Researcher: The target is a four helix bundle protein from Flavobacteriaceae.

Target sequence: MSKLEFIEVFKKRTKKLSIDIILLLNTQKKSPAINVITYQLIKSATSTAANYRASCIARSKKEFYAKMSITAEEADETVFWLEILLDSKLIEEESI

Starting nanobody: QVQLVESGGGLVQAGGSLRLSCAASGRISNIIAIGWFRQAPGKERDIVAAINLFMGIYYYADSVKGRFTISRDNAKNTVYLQMNSLKPEDTAVYYCNAEFLSDESGELDYSWGQGTQVTVSS

Backbone model:
């Protein structure tokens, strides 16, 4: 089995999540609340994808865990903003 | 460094359910991702479902979405694959695989379980 298989699926999964979020939010009616949440959500989702990729090329165990910790924080922030949108009824649930 | 033991396979009729278990031991704090793969006779190994333990993000192959659920029990260091609405096409040897950061090299390495047979009859 290729040692890269988990890496490839999670690179694709995080990238797809970022793109799906962008597409969903681009179809929403603009408002001050939606604009603020949109910025935060896109930033955290794309940061998750970018930091995961960065952790995969880390040169040391310490660098890997530092980058992956950042990735985990950004993923949790993405979940938070999605929950805010869903609980406030600004969007309908599609998929997470 | 990381040892995996699968259990829960067996024979089941189409439409039935099985739950596979993958118990992890050893340096489990080093595990980055863990998941299930399957290989039917004469076919390539395919990833079925996986969890990245740091991001909390799940992956499912299209062929199993909505039917299979991967989950974990941190207290038992065990990952489960709940397989519902089984089809004959799901017949395969199911393997647990863990991606972990090697203490020696600092690079990602992989550990496989022994495999468990799942047979779905029509």
């Amino acid at each position: 089995m290729s040692k890269l298989e988990f890496i490839e699926v999670f690179k694709k999964r995080t990238k797809k999540l970022s793109i799906d979020i962008i597409l969903l939010l681009n179809t929403q009616k603009k408002s001050p609340a939606i604009n603020v949440i949109t910025y935060q959500l896109i930033k955290s989702a794309t940061s998750t994808a970018a930091n995961y990729r960065a952790s995969c090329i880390a040169r040391s165990k310490k660098e890997f865990y530092a980058k992956m910790s950042i990735t985990a924080e950004e993923a949790d922030e993405t979940v938070f903003w999605l929950e805010i949108l869903l609980d406030s009824k600004l969007i309908e649930e599609e998929s997470i | 460094q990381v040892q995996l033991v699968e259990s829960g396979g067996g024979l089941v009729q189409a439409g039935g359910s099985l739950r596979l278990s993958c118990a992890a031991s050893g340096r489990i704090s080093n595990i980055i991702a863990i998941g299930w793969f399957r290989q039917a006779p004469g076919k390539e190994r395919d990833i079925v479902a996986a969890i990245n333990l740091f991001m909390g993000i799940y992956y499912y192959a299209d062929s199993v979405k909505g039917r299979f659920t991967i989950s974990r029990d941190n207290a038992k260091n065990t990952v489960y694959l709940q397989m519902n609405s089984l089809k004959p096409e799901d017949t395969a040897v199911y393997y647990c695989n863990a991606e972990f950061l090697s203490d020696e090299s600092g690079e990602l390495d992989y550990s496989w379980g022994q495999g468990t047979q799942v047979t779905v009859s029509s």

Modeller: All structures and outcomes here are computed predictions, with no binding measured.

Researcher: Numbering each chain sequentially, the first nanobody edits are Tyr58Glu and Leu108Arg. What happens?

Modeller: Tyr58 makes a backbone hydrogen bond to target Arg13, and Leu108 rests against target Ile7 and Phe64. The design ranks higher and becomes the current lead. Glu58 keeps the bond, which needs no particular side chain, while Arg108 lies against target Ile7 and Cys56. Either edit could be responsible.

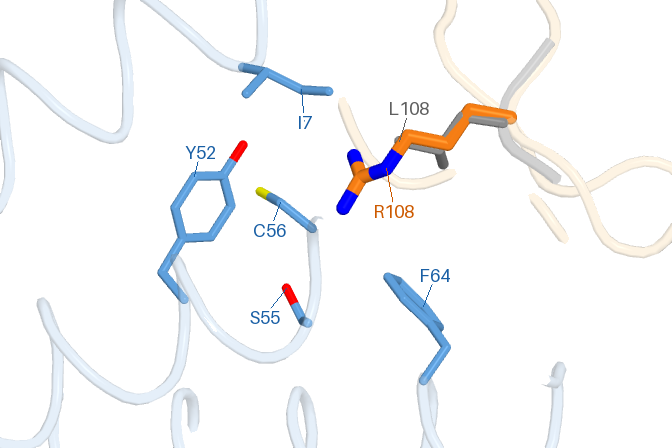
Leu108Arg, with the old side chain gray, the new one orange, and target residues including Ile7, Cys56 and Phe64 blue. Only one of the repeated predictions is pictured each time, with dashes for its possible hydrogen bonds; the text follows the consensus of the predictions, so the two can differ.

Researcher: What about Tyr59Phe, Glu99Asp and Asp103Asn?

Modeller: Tyr59 touches target Val9, Glu99 touches target Phe6, and Asp103 forms a salt bridge with target Lys61. This design comes out far behind in the prediction. The first two contacts survive, but neutral Asn103 hardly reaches Lys61. Binder Glu104 takes over the bridge, so the contacts leave the drop largely unexplained.

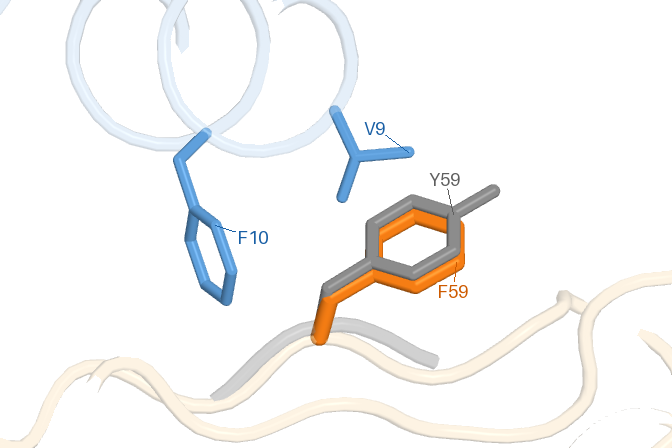
Tyr59Phe beside target Val9 and Phe10.

Researcher: And Asn52His with Gly106Val?

Modeller: Asn52 sits on target Phe10, and Gly106 grazes target Lys61. The pair is predicted to bind better and joins the current lead. His52 adds target Tyr52 and Met68, and Val106 meets target Ser60, so fuller packing may be the reason. Lys61 trades its salt bridge for backbone hydrogen bonds with binder Ser102 and Asp103.

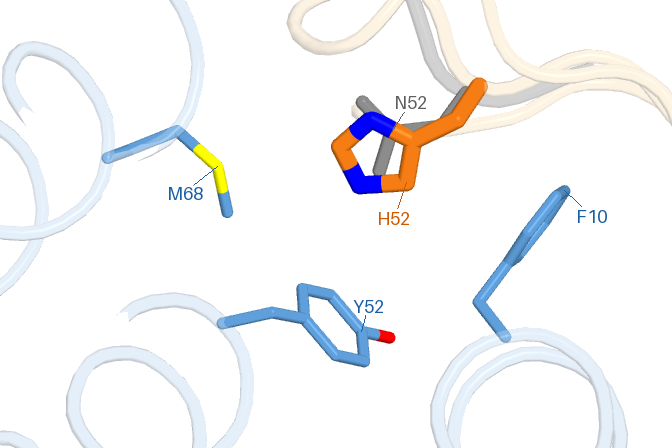
Asn52His among target Phe10, Tyr52 and Met68.

Researcher: How do Ile34Met and Tyr110Asp fare?

Modeller: Ile34 only brushes target Phe6, whereas Tyr110 covers target Lys3 and Phe6 and hydrogen bonds to the Lys3 backbone. The result is inferior by the score. Met34 stays peripheral and Asp110 scarcely reaches Lys3, which points to the missing tyrosine.

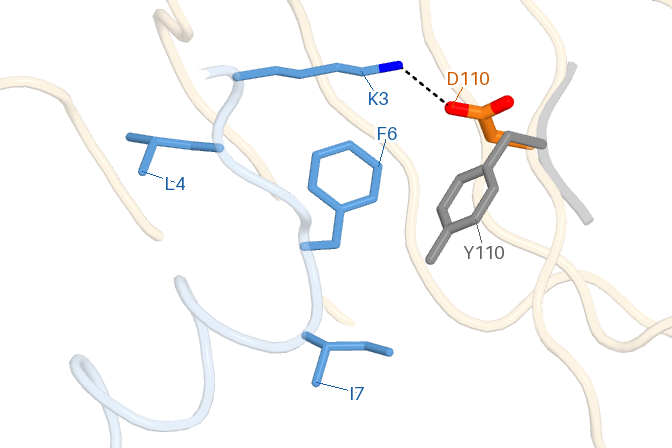
Tyr110Asp near target Lys3 and Phe6.

Researcher: What do His52Gln, Gly56Asn and Ile57Met do?

Modeller: His52 contacts target Phe10, Tyr52 and Met68, Ile57 contacts target Phe10 and Arg13, and Gly56 has no stable partner. This design comes out ahead and becomes the current lead. Gln52 gives up Met68, Asn56 stays free, and Met57 adds target Thr14. Binder Met55 and Tyr59 gain target Ala75 and Phe10, respectively. Flexible side chains may let this loop settle closer, though no edit is isolated.

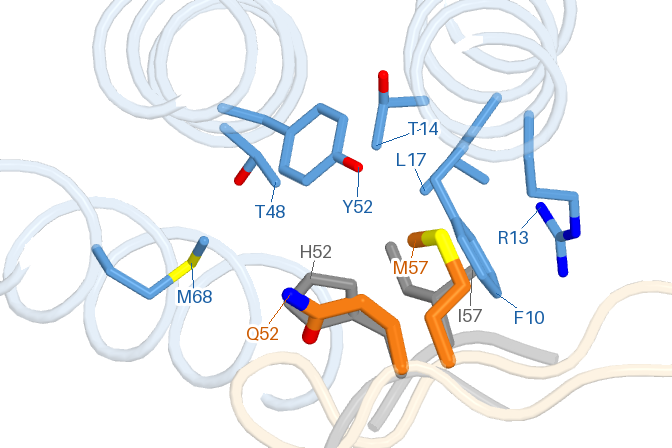
Ile57Met and His52Gln with target Phe10, Arg13, Thr14 and Tyr52.

Researcher: And Arg108Glu with Asp109Leu?

Modeller: Arg108 leans on target Ile7, and Asp109 makes no lasting contact. The design ranks lower. Leu109 finds no partner either, and Glu108 only skims target Ile7 and Cys56, perhaps because a shorter, acidic side chain suits that nonpolar patch poorly.

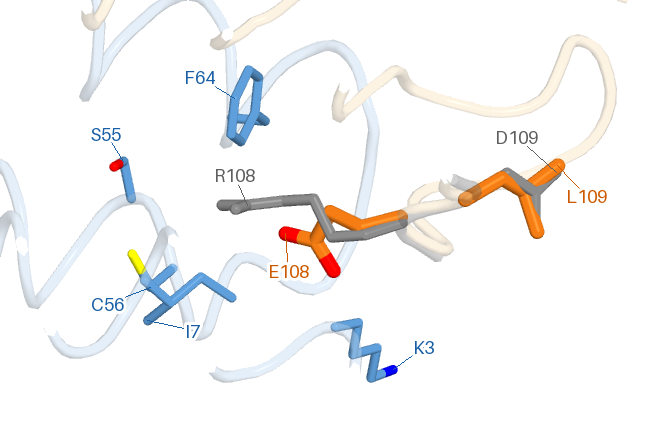
Arg108Glu and Asp109Leu with target Ile7 and Cys56.

Researcher: What follows from Met55Leu, Ser105Asp and Tyr110Trp?

Modeller: Met55 nestles among target Thr14, Tyr52, Thr71 and Ala75, Ser105 grazes target Lys61, and Tyr110 holds target Lys3 and Phe6. Predicted binding is much worse. Trp110 keeps its partners and adds target Ser2, and Asp105 stays marginal, but Leu55 touches only target Thr71 and Ala72. Losing methionine's reach is a likely cause.

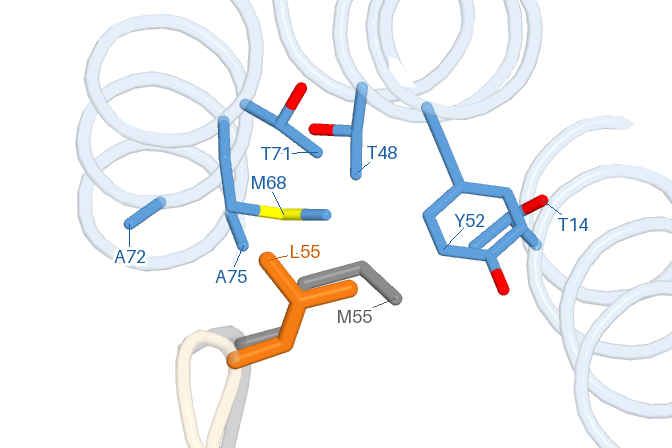
Met55Leu amid target Thr14, Tyr52, Thr71 and Ala72.

Researcher: How about Met55Ile with Arg108Leu?

Modeller: Met55 spans from target Thr14 to Ala75, and Arg108 touches target Ile7. This one ranks far lower. Leu108 retains Ile7, while Ile55 contacts target Thr71, Ala72 and Ala75 but misses Thr14 and Tyr52. A shorter, branched side chain apparently cannot bridge the helices.

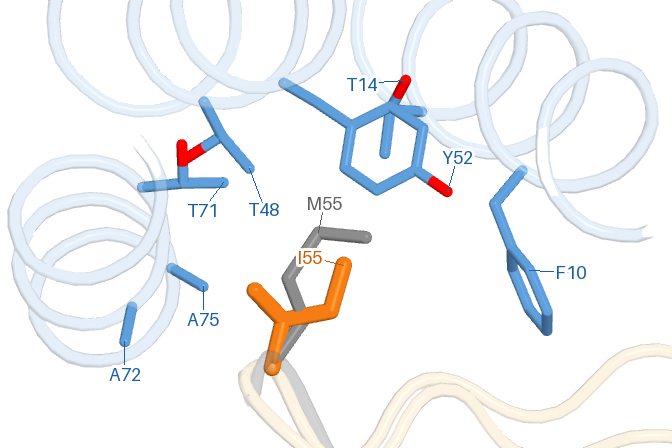
Met55Ile with target Thr14, Tyr52, Thr71 and Ala75.

Researcher: What about Ala33Ile, Gly35Pro and Leu101Trp?

Modeller: Ala33 rests on target Phe6, Gly35 brushes it, and Leu101 lies against target Lys61, Phe64 and Tyr65. The design is far inferior by the score. It has no reliable placement, so crowding by larger side chains or a strand distorted by proline remain guesses.

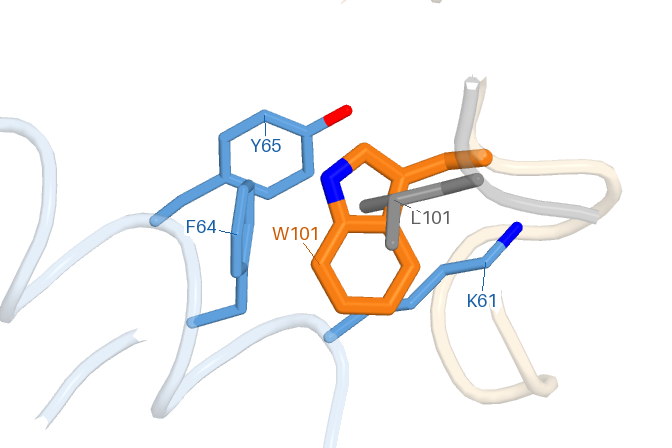
Leu101Trp, overlaid on the current lead's pose, with target Lys61, Phe64 and Tyr65.

Researcher: And Ile51Leu with Glu99Trp?

Modeller: Ile51 skims target Phe10, and Glu99 touches target Phe6. The prediction puts this far behind. Leu51 stays peripheral, while Trp99 adds target Lys3, Ile7 and Phe64. However, binder Gln52, Asn97 and Val106 each lose a contact, suggesting that the bulky ring disturbs the wider fit.

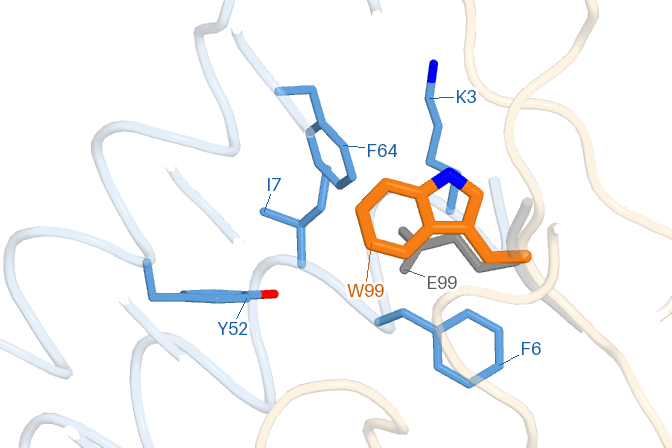
Glu99Trp among target Lys3, Phe6, Ile7 and Phe64.

Researcher: What happens with Ile34Tyr and Met55Tyr?

Modeller: Ile34 hardly meets target Phe6, while Met55 reaches target Thr14, Tyr52, Thr71 and Ala75. The design is predicted to bind far worse. Tyr34 stays marginal, and Tyr55 loses Thr14 and Tyr52, as leucine and isoleucine do. Since tyrosine is large, methionine's slim, flexible shape probably matters alongside length.

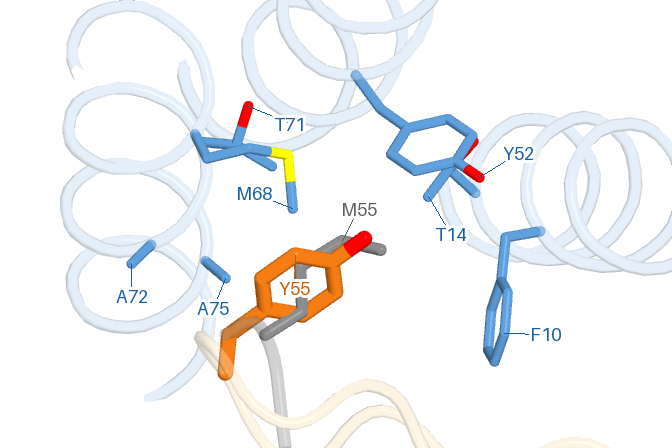
Met55Tyr near target Thr14, Tyr52, Thr71 and Ala75.

Researcher: And Arg108Pro with Tyr110Phe?

Modeller: Arg108 contacts target Ile7, and Tyr110 contacts target Phe6 and bonds to the target's Lys3 backbone. The pair ranks lower. Phe110 preserves the ring packing but lacks the hydroxyl for that bond, and Pro108 nearly leaves Ile7. Either loss could matter.

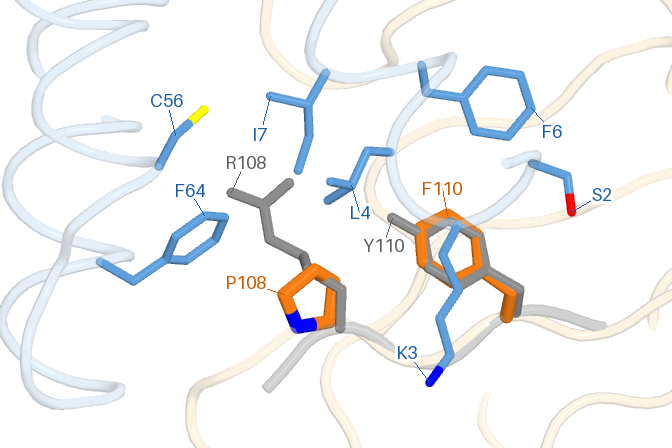
Tyr110Phe and Arg108Pro beside target Lys3, Phe6 and Ile7.

Researcher: What of Arg108Lys and Tyr110Gly?

Modeller: The original residues again cover target Ile7, Lys3 and Phe6. This design comes out far behind, with no trustworthy pose. Lysine keeps the charge while glycine removes the whole side chain, so Tyr110Gly seems the likelier cause.

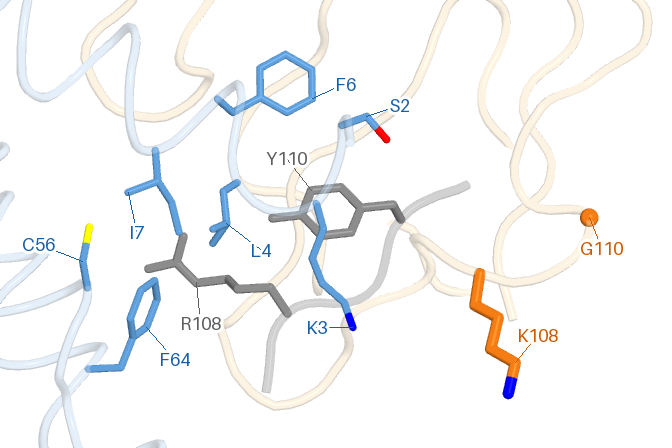
Tyr110Gly and Arg108Lys, overlaid on the current lead's pose, with target Lys3, Phe6 and Ile7.

Researcher: How do Met57Trp and Ser105Asp compare?

Modeller: Met57 lies along target Phe10, Arg13 and Thr14, and Ser105 brushes target Lys61. By the score, the design is much inferior. Asp105 remains marginal. Trp57 leaves Arg13 for target Thr48, Tyr52 and Thr71, while binder Gln52 loses Tyr52 and binder Met55 loses Thr14. The ring may be displacing its neighbours.

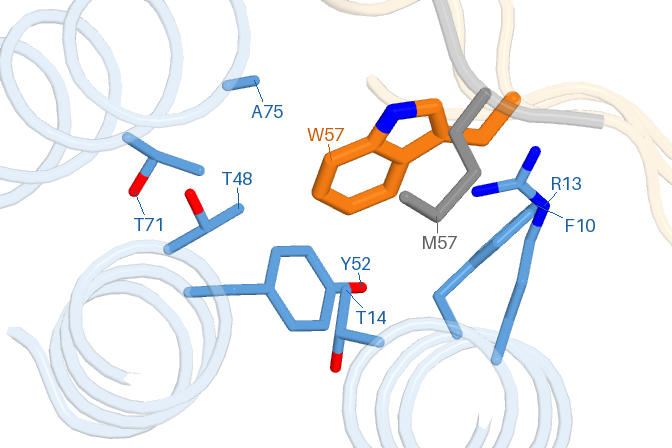
Met57Trp among target Phe10, Thr14, Thr48, Tyr52 and Thr71.

Researcher: And Met55Val, Tyr59Trp and Arg108Asn?

Modeller: Met55 bridges the target's helices, Tyr59 covers target Val9 and Phe10, and Arg108 meets target Ile7. The design ranks much lower, and its placement is too uncertain to read contacts. Valine's short reach would fit the other Met55 results, but any of these edits could contribute.

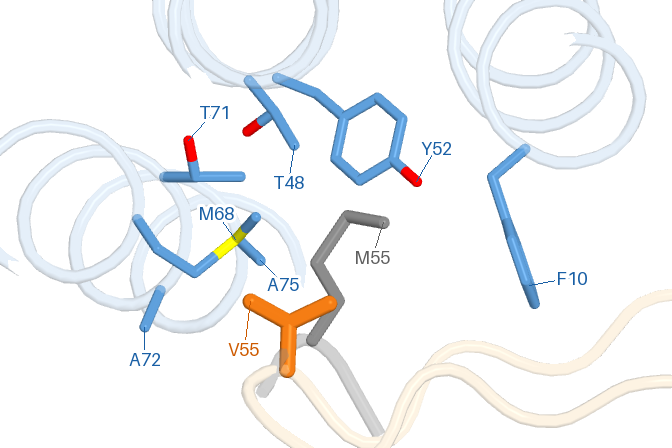
Met55Val, overlaid on the current lead's pose, with target Tyr52, Thr71 and Ala75.

Researcher: What do Glu99Thr, Ser105Asp and Arg108Leu give?

Modeller: Glu99 touches target Phe6, Ser105 skims target Lys61, and Arg108 touches target Ile7. Binding is predicted to be far worse, with no dependable pose to explain why. The other designs replacing Glu99 also drop sharply, which casts suspicion there without isolating it.

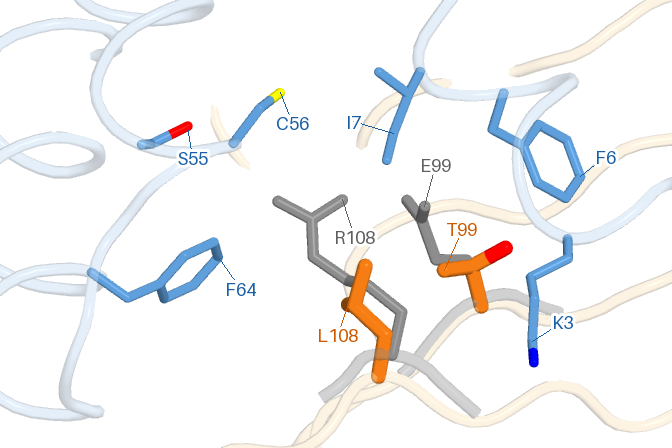
Arg108Leu and Glu99Thr, overlaid on the current lead's pose, with target Phe6, Ile7 and Phe64.

Researcher: And Met57Asp, Ser105Phe and Val106His?

Modeller: Met57 contacts target Phe10, Arg13 and Thr14, Ser105 grazes target Lys61, and Val106 rests on the target's Ala58 to Ser60 loop. This comes out far behind in the prediction. Asp57 gains a salt bridge to Arg13 but loses Thr14, and Phe105 takes over the loop as His106 disengages. The bridge may not repay the cost of placing a charge against Phe10.

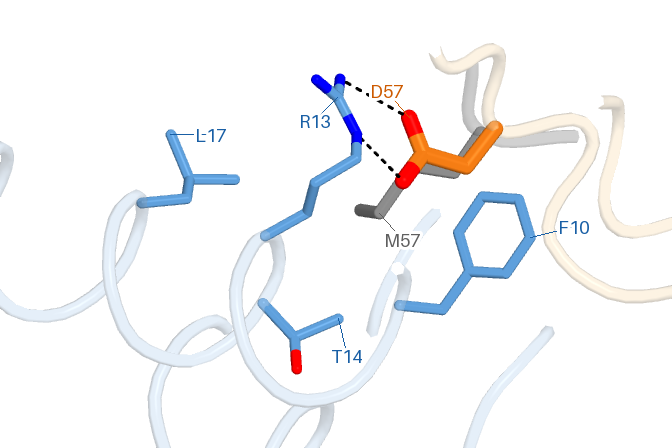
Met57Asp beside target Phe10, Arg13 and Thr14.

Researcher: Which design is best overall?

Modeller: The current lead, carrying Asn52Gln, Gly56Asn, Ile57Met, Tyr58Glu, Gly106Val and Leu108Arg. It ranks far higher than the start, and its predicted interface is moderately confident.

Final sequence: QVQLVESGGGLVQAGGSLRLSCAASGRISNIIAIGWFRQAPGKERDIVAAIQLFMNMEYYADSVKGRFTISRDNAKNTVYLQMNSLKPEDTAVYYCNAEFLSDESVERDYSWGQGTQVTVSS

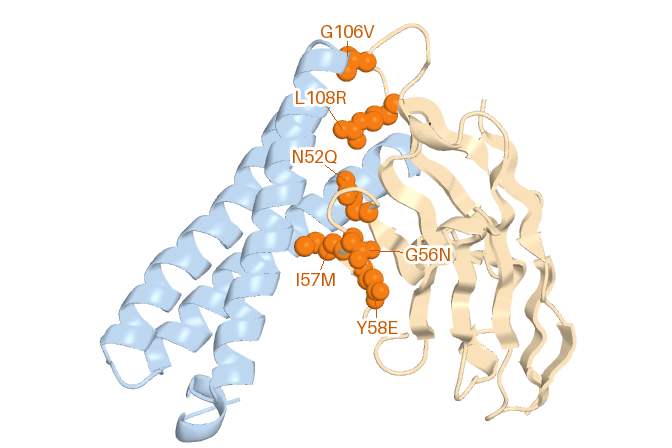
The final complex, with the target pale blue, the binder pale orange and side chains that differ from the start as orange spheres.

Researcher: What does this target want from a binder?

Modeller: The predictions favor close, largely nonpolar packing around target Phe6 and Phe10, involving binder Ala33, Phe37, Ile47, Ala50 and Tyr59. Binder Phe54 and Leu101 cover the helix bearing target Tyr65. Slender, flexible side chains suit CDR2: Met55 bridging the helices, Met57 along target Phe10 to Thr14, and Gln52 against target Tyr52.

In CDR3, they favor Tyr110 for both ring and hydroxyl, Glu99 beside target Phe6, a compact Val106 on the target's loop, and Arg108, whose long stem reaches target Ile7. They disfavor branched or aromatic residues at binder position 55, tryptophan at 57 or 99, and acids at 57, 108 or 110, even where new contacts appear. Because the edits come in groups, each preference remains an inference.